Target: a bacterial 2Fe-2S ferredoxin-type domain-containing protein.

Target sequence: MGVKVEFRATGKTLEWDDSFDNILEFAEENGIELENECRTGVCGTCKVKLIEGEIEMEQEDGLEDSDRDENMILPCVAIPTTDIVIDA

Starting minibinder sequence: GPPEDIRIIIILRIIIRIAVEILKILEEIKRRLGDHPAARIIRRRIEIMIYIIKPLQKMLKRHRRRLREEQQ

A model of the two together, with the target as the first chain:
Amino acid sequence: MGVKVEFRATGKTLEWDDSFDNILEFAEENGIELENECRTGVCGTCKVKLIEGEIEMEQEDGLEDSDRDENMILPCVAIPTTDIVIDA
Amino acid sequence: GPPEDIRIIIILRIIIRIAVEILKILEEIKRRLGDHPAARIIRRRIEIMIYIIKPLQKMLKRHRRRLREEQQ
Repeated sequence: MGVKVEFRATGKTLEWDDSFDNILEFAEENGIELENECRTGVCGTCKVKLIEGEIEMEQEDGLEDSDRDENMILPCVAIPTTDIVIDA
Repeated sequence: GPPEDIRIIIILRIIIRIAVEILKILEEIKRRLGDHPAARIIRRRIEIMIYIIKPLQKMLKRHRRRLREEQQ
């Protein structure tokens, strides 16, 4: 059993597949549409709230300090390191 | 091996940082131009930078994964 990704607003929980580079591409392959523009972590358009769990991100330029205080993450560059719940 | 992967990771992070700073400058120029016709040229430059940055980010992720696996 692998890592689980719950898209709470959508109401789906899916098993993470390590072949994907990020949560955004994983969501798209599973028919879940997330907002995005640059896909590099720079613009911030894709940010969503991480309700539960932990993730890893290499590029955070699209997050401001207030976003970090609200536990926002960037699915276009994030991968889960635990089971996670996001508000998308 | 681990020494080579570490060196590649360091180099990629530097290159990506530089490219990201260029992208941020282009984004600011775009915002200042608004609906000006020249904004179209800036948007194309932004697309080119994204095209350059994405493969570098993928390479970085690949080398980080290799390093992690070698440490197991």

All structures and outcomes here were computed rather than measured, with each effect resting on a model's assessment of the predicted interface.

## Mutant 1: I50→S

With I50→S, the binder ended up with weaker predicted binding than the starting design. On binder helix 2, I50 had rested against target C38 and T40, and the small, polar serine probably offered them too little nonpolar surface. The mutant could not be placed reliably on the target. The starting design remained the template, meaning the best design so far, on which each change was made.

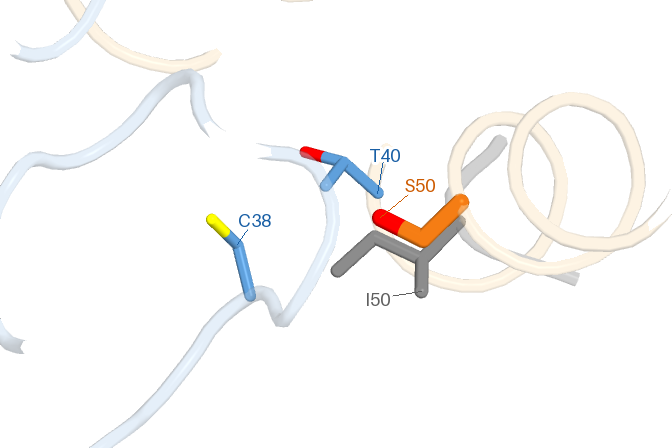
I50→S beside target C38 and T40, with the old side chain in gray, the new one in orange and target residues in blue. In every panel, a dashed line is a polar contact in that particular model; the text goes by what most predictions agree on, which may be fewer bonds.

## Mutant 2: Q57→N

Q57→N on this binder gave far looser predicted binding. On helix 2, Q57 had lain against target T40 and hydrogen-bonded to its backbone. Asparagine keeps the amide but is one carbon shorter, so it may have fallen short of that backbone, although the modelled complex was too uncertain to show this.

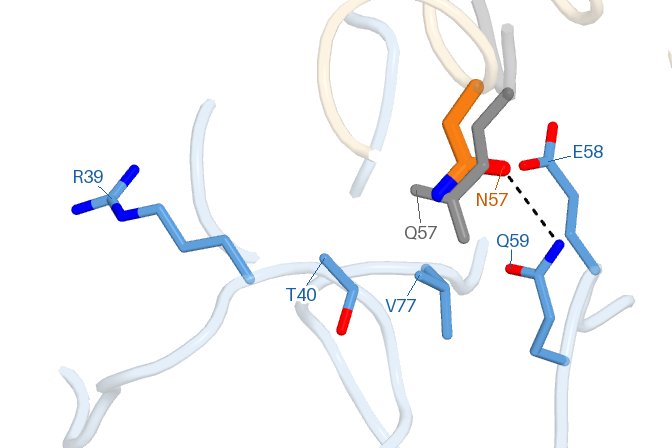
Q57→N near target R39, T40, E58, Q59 and V77.

## Mutant 3: Q57→L

When Q57→L went into the binder, predicted affinity fell sharply, and no dependable binding arrangement emerged. Leucine has roughly the bulk of glutamine, but its side chain cannot hydrogen-bond to the backbone of target T40. Together with the asparagine result, this suggested that the position needed both reach and a polar tip.

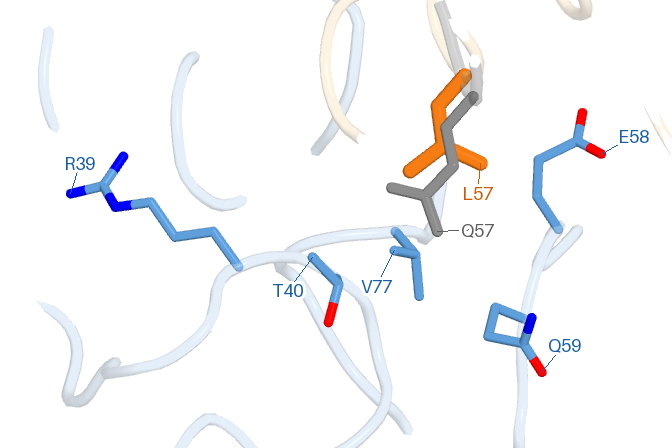
Q57→L near target R39, T40, E58, Q59 and V77.

## Mutant 4: K54→I

Of the template and the K54→I mutant, the better predicted binder was the mutant. On helix 2, K54 had touched target R39 and T40 and hydrogen-bonded to the R39 backbone, whereas isoleucine kept only the T40 contact. Elsewhere, binder I16 and Q57 settled against target Q59, binder K58 gained a salt bridge to target E25, and binder R68 lost one to target E56.

A compact hydrophobic group may have suited the T40 surface better than a positive charge beside the target's arginine. K54→I was carried forward in the new template.

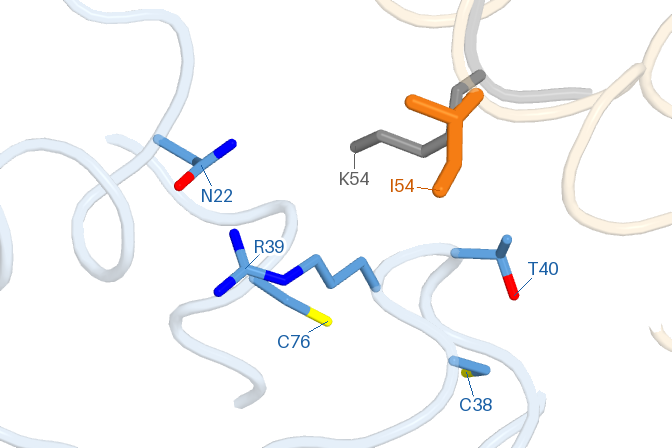
K54→I with target N22, C38, R39, T40 and C76.

## Mutant 5: R13→F

As for R13→F, the binder ended up binding worse in the model. R13, on helix 1, had formed a salt bridge with target E58, while phenylalanine found no lasting partner. Binder I16 and Q57 also lost their contacts with target Q59. The missing charge pair was a likely cause, since an aromatic ring is a poor match for a carboxylate.

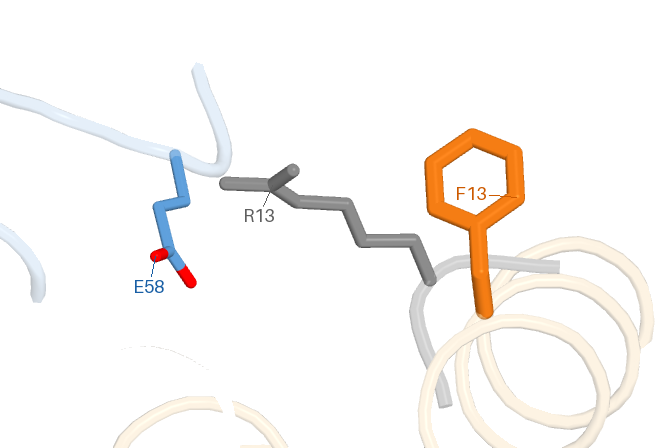
R13→F beside target E58.

## Mutant 6: K58→N

K58→N on this template loosened predicted binding. The helix 2 lysine had paired with two target acids, D21 and E25, but the shorter, neutral asparagine merely rested against D21. Among other shifts, binder R62 replaced binder R65 as a salt-bridge partner of target D21. These adjustments apparently did not make up for a positive charge that served both acids.

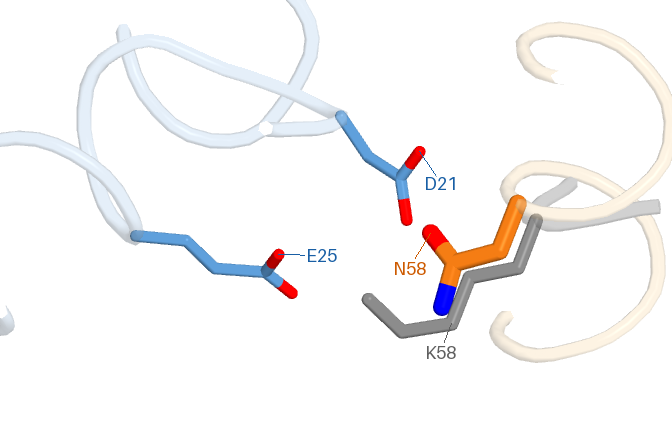
K58→N beside target D21 and E25.

## Mutant 7: Q57→T

Putting Q57→T into the binder made predicted affinity drop steeply. In this template, binder Q57 touched target T40 and Q59 and hydrogen-bonded to both. The mutant had no trustworthy placement, but the short, branched threonine probably could not span those two residues. Like asparagine, it offered polarity without length.

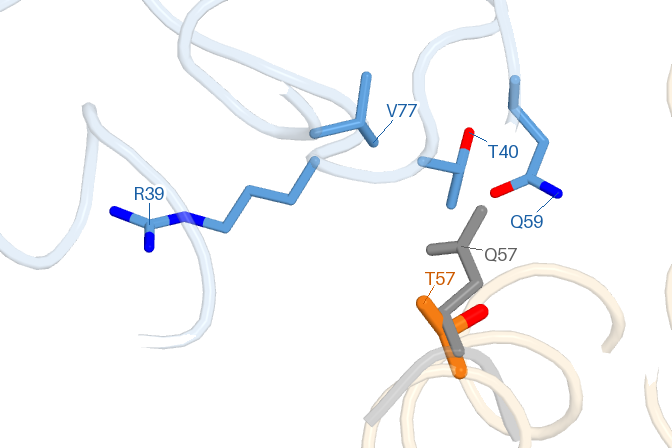
Q57→T laid onto the template's pose, with target R39, T40, Q59 and V77.

## Mutant 8: K24→I

Between the template and the K24→I mutant, neither was clearly the better predicted binder. On helix 1, K24 had both leaned on target D61 and formed a salt bridge with it. Isoleucine kept the contact without the charge. The bridge seemed dispensable, perhaps because binder R17 also paired with that acid. The template kept its lysine.

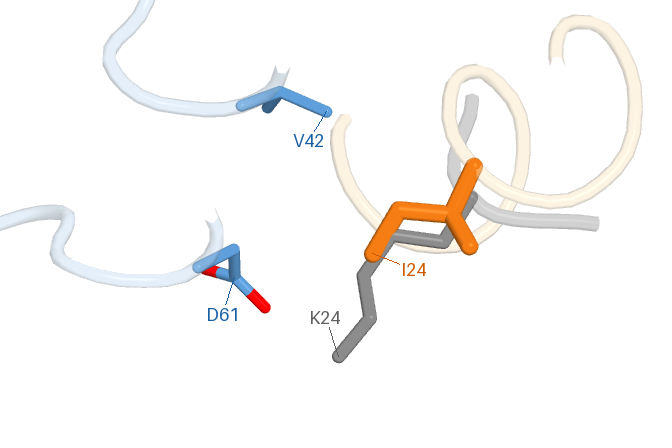
K24→I near target V42 and D61.

## Mutant 9: R65→V

With R65→V, the binder was predicted to bind about as well as before. Toward the end of helix 2, R65 had reached the target's D18 backbone, S19 and D21, while valine made no consistent contact. Several other interactions also disappeared, including the hydrogen bond from binder Q57 to target Q59. The contacts did not explain why these losses cost so little, and the change was not kept.

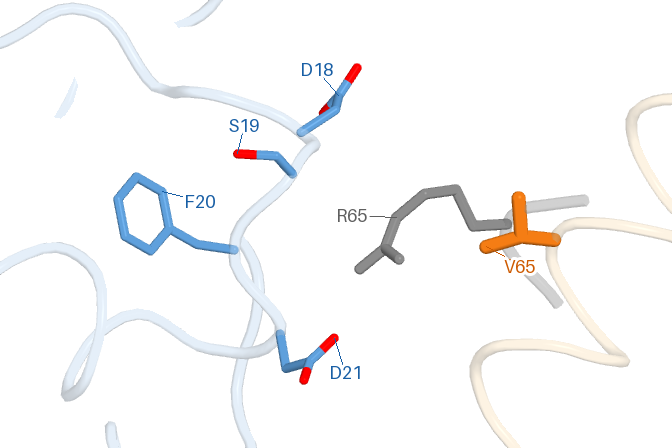
R65→V alongside target D18, S19, F20 and D21.

## Mutant 10: I50→N

I50→N on this binder led to looser modelled binding. Asparagine still sat against target C38 and T40 and even added a hydrogen bond to T40, although binder Q57 no longer packed against target Q59. One hydrogen bond may not have repaid the cost of stripping water from an amide at a site that suited a hydrophobic group.

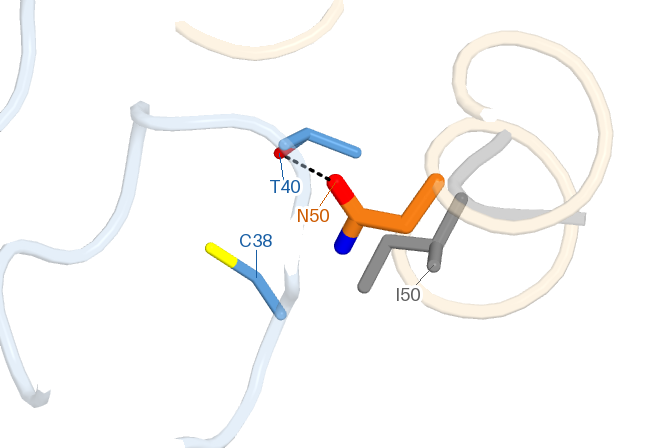
I50→N beside target C38 and T40.

## Mutant 11: V20→A

When V20→A was introduced, predicted affinity fell a long way, and the binder's position on the target became uncertain. On helix 1, V20 had made a hydrophobic contact with target V42. Alanine lacks valine's two branching methyl groups, so the size of the loss suggested that close packing here helped anchor the binder.

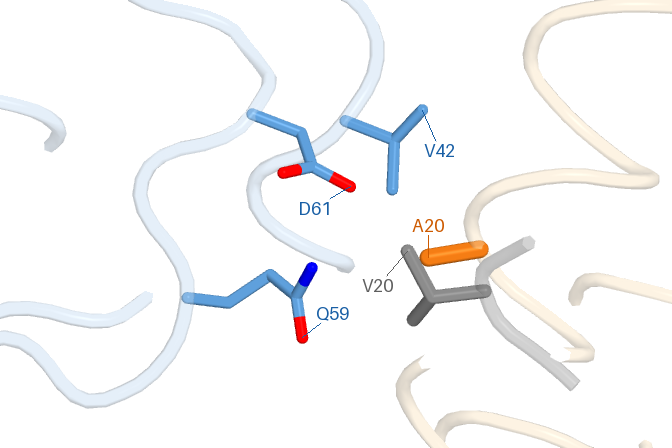
V20→A near target V42, Q59 and D61.

## Mutant 12: E21→D

Of the template and the E21→D mutant, neither came out ahead in predicted binding. Binder E21, on helix 1, had placed a negative charge close to target D61, and aspartate did the same. Shortening the side chain presumably left any repulsion in place, so this mutant did not test removing the charge. The template stayed as it was.

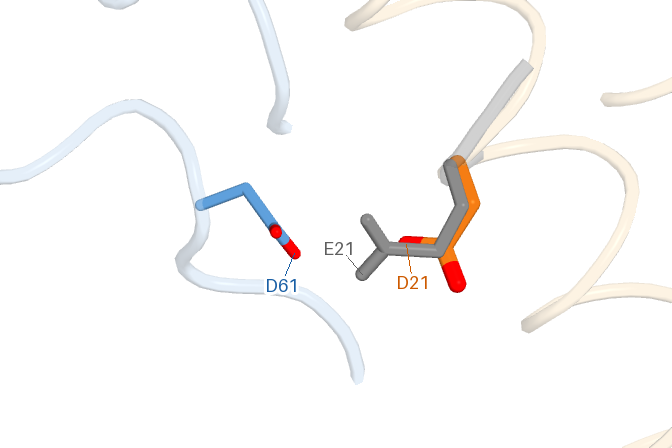
Binder change E21→D beside target D61.

## Mutant 13: I54→D

As for I54→D, the binder ended up far worse in predicted binding, with no reliable complex to inspect. Binder I54 had covered target T40. Isoleucine and the original lysine both had nonpolar carbons to lay on that surface, whereas aspartate has few and holds its charge close to the helix, where burial was probably costly.

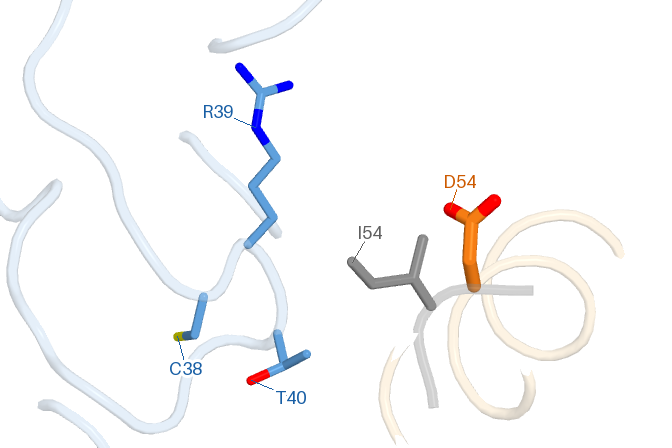
I54→D near target C38, R39 and T40.

## Mutant 14: R64→Y

With R64→Y, the binder was expected to hold the target much as the template did. On helix 2, R64 had formed salt bridges with target E56 and E58, while tyrosine only grazed E58. Binder R68 picked up a bridge to target E56, which may have offset the loss. The change was not carried forward.

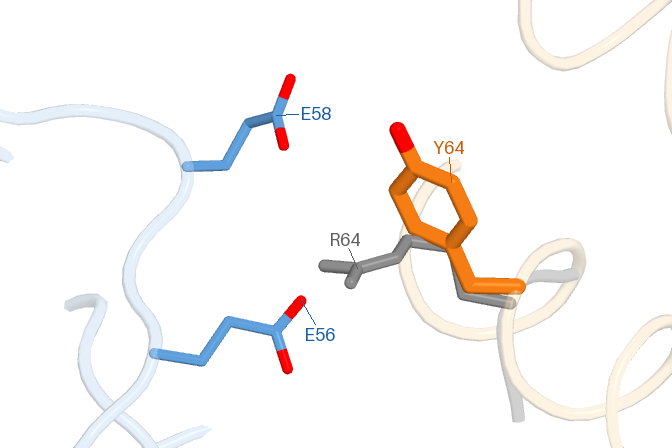
R64→Y beside target E56 and E58.

## Mutant 15: K61→R

When K61→R went into the binder, predicted affinity rose. On helix 2, K61 had touched target D21 and hydrogen-bonded to the backbones of target D21 and V77. Arginine gave up those bonds but stayed against D21, formed a salt bridge with target D18 and reached target I79. Its greater length and broad, flat charged group plausibly let it pair with an acid while covering nonpolar surface. K61→R joined K54→I in the template.

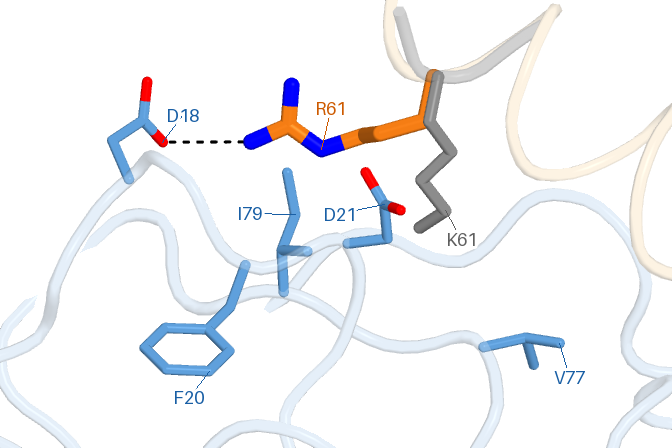
K61→R among target D18, F20, D21, V77 and I79.

## Mutant 16: I50→S

Of the updated template and its I50→S mutant, the better predicted binder was the template. Serine made only glancing contact with target C38 and T40, where isoleucine had packed. Binder V20 and I54 gained contacts with target D61 and R39, respectively, but binder R61 and R65 lost their salt bridges to target D18 and D21. As with the earlier serine and asparagine mutants, the result pointed to a need for hydrophobic bulk.

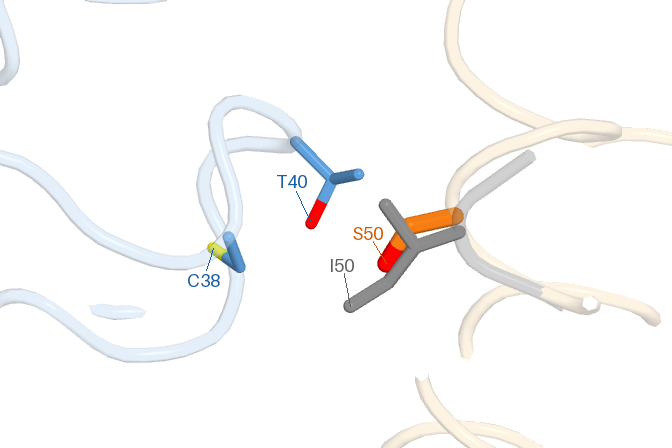
I50→S with target C38 and T40.

## Mutant 17: R17→F

With R17→F, the binder ended up with much weaker predicted binding. The salt bridge from R17, on helix 1, to target D61 disappeared, and phenylalanine made no stable contact in its place. Binder I16 and Q57 came away from target Q59, which binder V20 now touched. Losing the arginine may also have left the like charges of binder E21 and target D61 less well compensated.

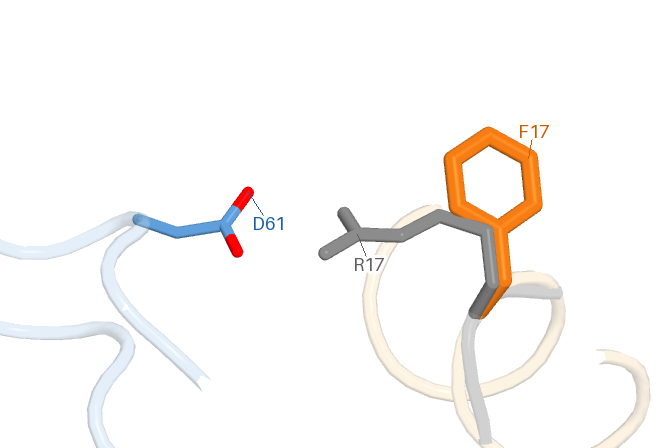
R17→F beside target D61.

## Mutant 18: R64→K

R64→K on this binder tightened predicted binding. Lysine kept the salt bridges to target E56 and E58 and still lay against E58, though it no longer packed against E56. Binder R61 also gained a hydrogen bond to the backbone of target F20. Since tyrosine had been tolerated here, charge alone was an unlikely explanation, and the slimmer lysine may instead have let its neighbours settle better. The change was kept.

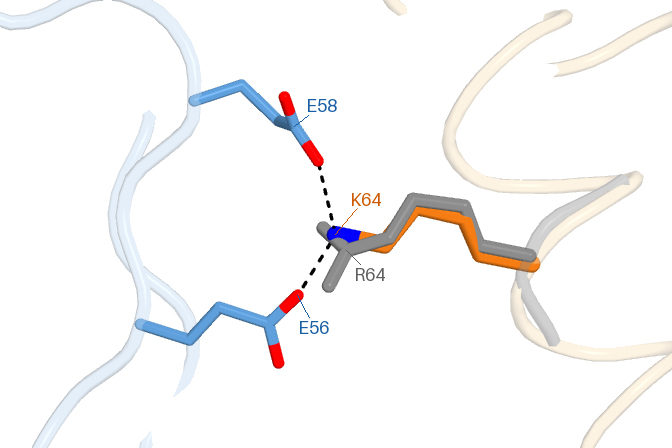
R64→K beside target E56 and E58.

## The resulting design

The best design overall was K54→I/K61→R/R64→K. It was predicted to bind far better than the starting design, and its interface was modelled with confidence.

Final sequence: GPPEDIRIIIILRIIIRIAVEILKILEEIKRRLGDHPAARIIRRRIEIMIYIIIPLQKMLRRHKRRLREEQQ

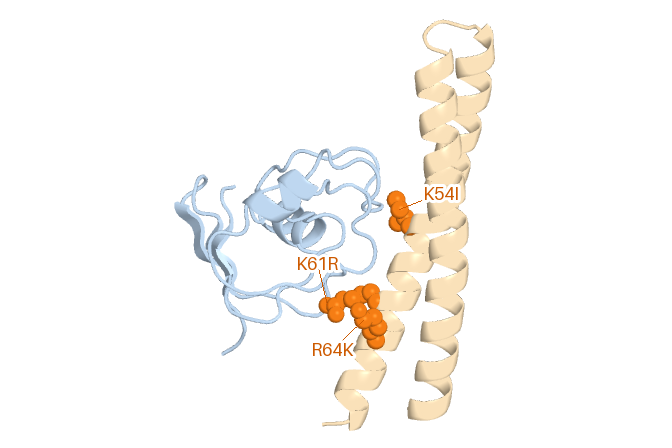
The whole final complex, with the target in pale blue, the binder in pale orange and the side chains of K54→I/K61→R/R64→K as orange spheres.

## What this target wants from a binder

The predictions favored hydrophobic side chains against the target loop containing C38, T40 and V42. Binder V20 met V42, I50 covered C38 and T40, and I54 lay on T40. Binder L23 and I53 also touched this patch but were never varied. At binder position 57, glutamine appeared to supply the length and polar tip needed to reach the target T40 backbone, and all three replacements did far worse.

Around that patch, the predictions favored long, positive side chains facing the target's acids: binder R13 with E58, R17 with D61, and K58 with D21 and E25. The choice of basic residue depended on the site, with arginine preferred at binder position 61 and lysine at 64. Not every salt bridge mattered equally, since those of binder K24, R64 and R65 could each be lost with little predicted effect.

The changes to avoid, on these predictions, were shrinking binder V20, putting a small polar residue at 50 or an acid at 54, replacing Q57, and exchanging the positive charges at 13, 17 or 58 for neutral side chains.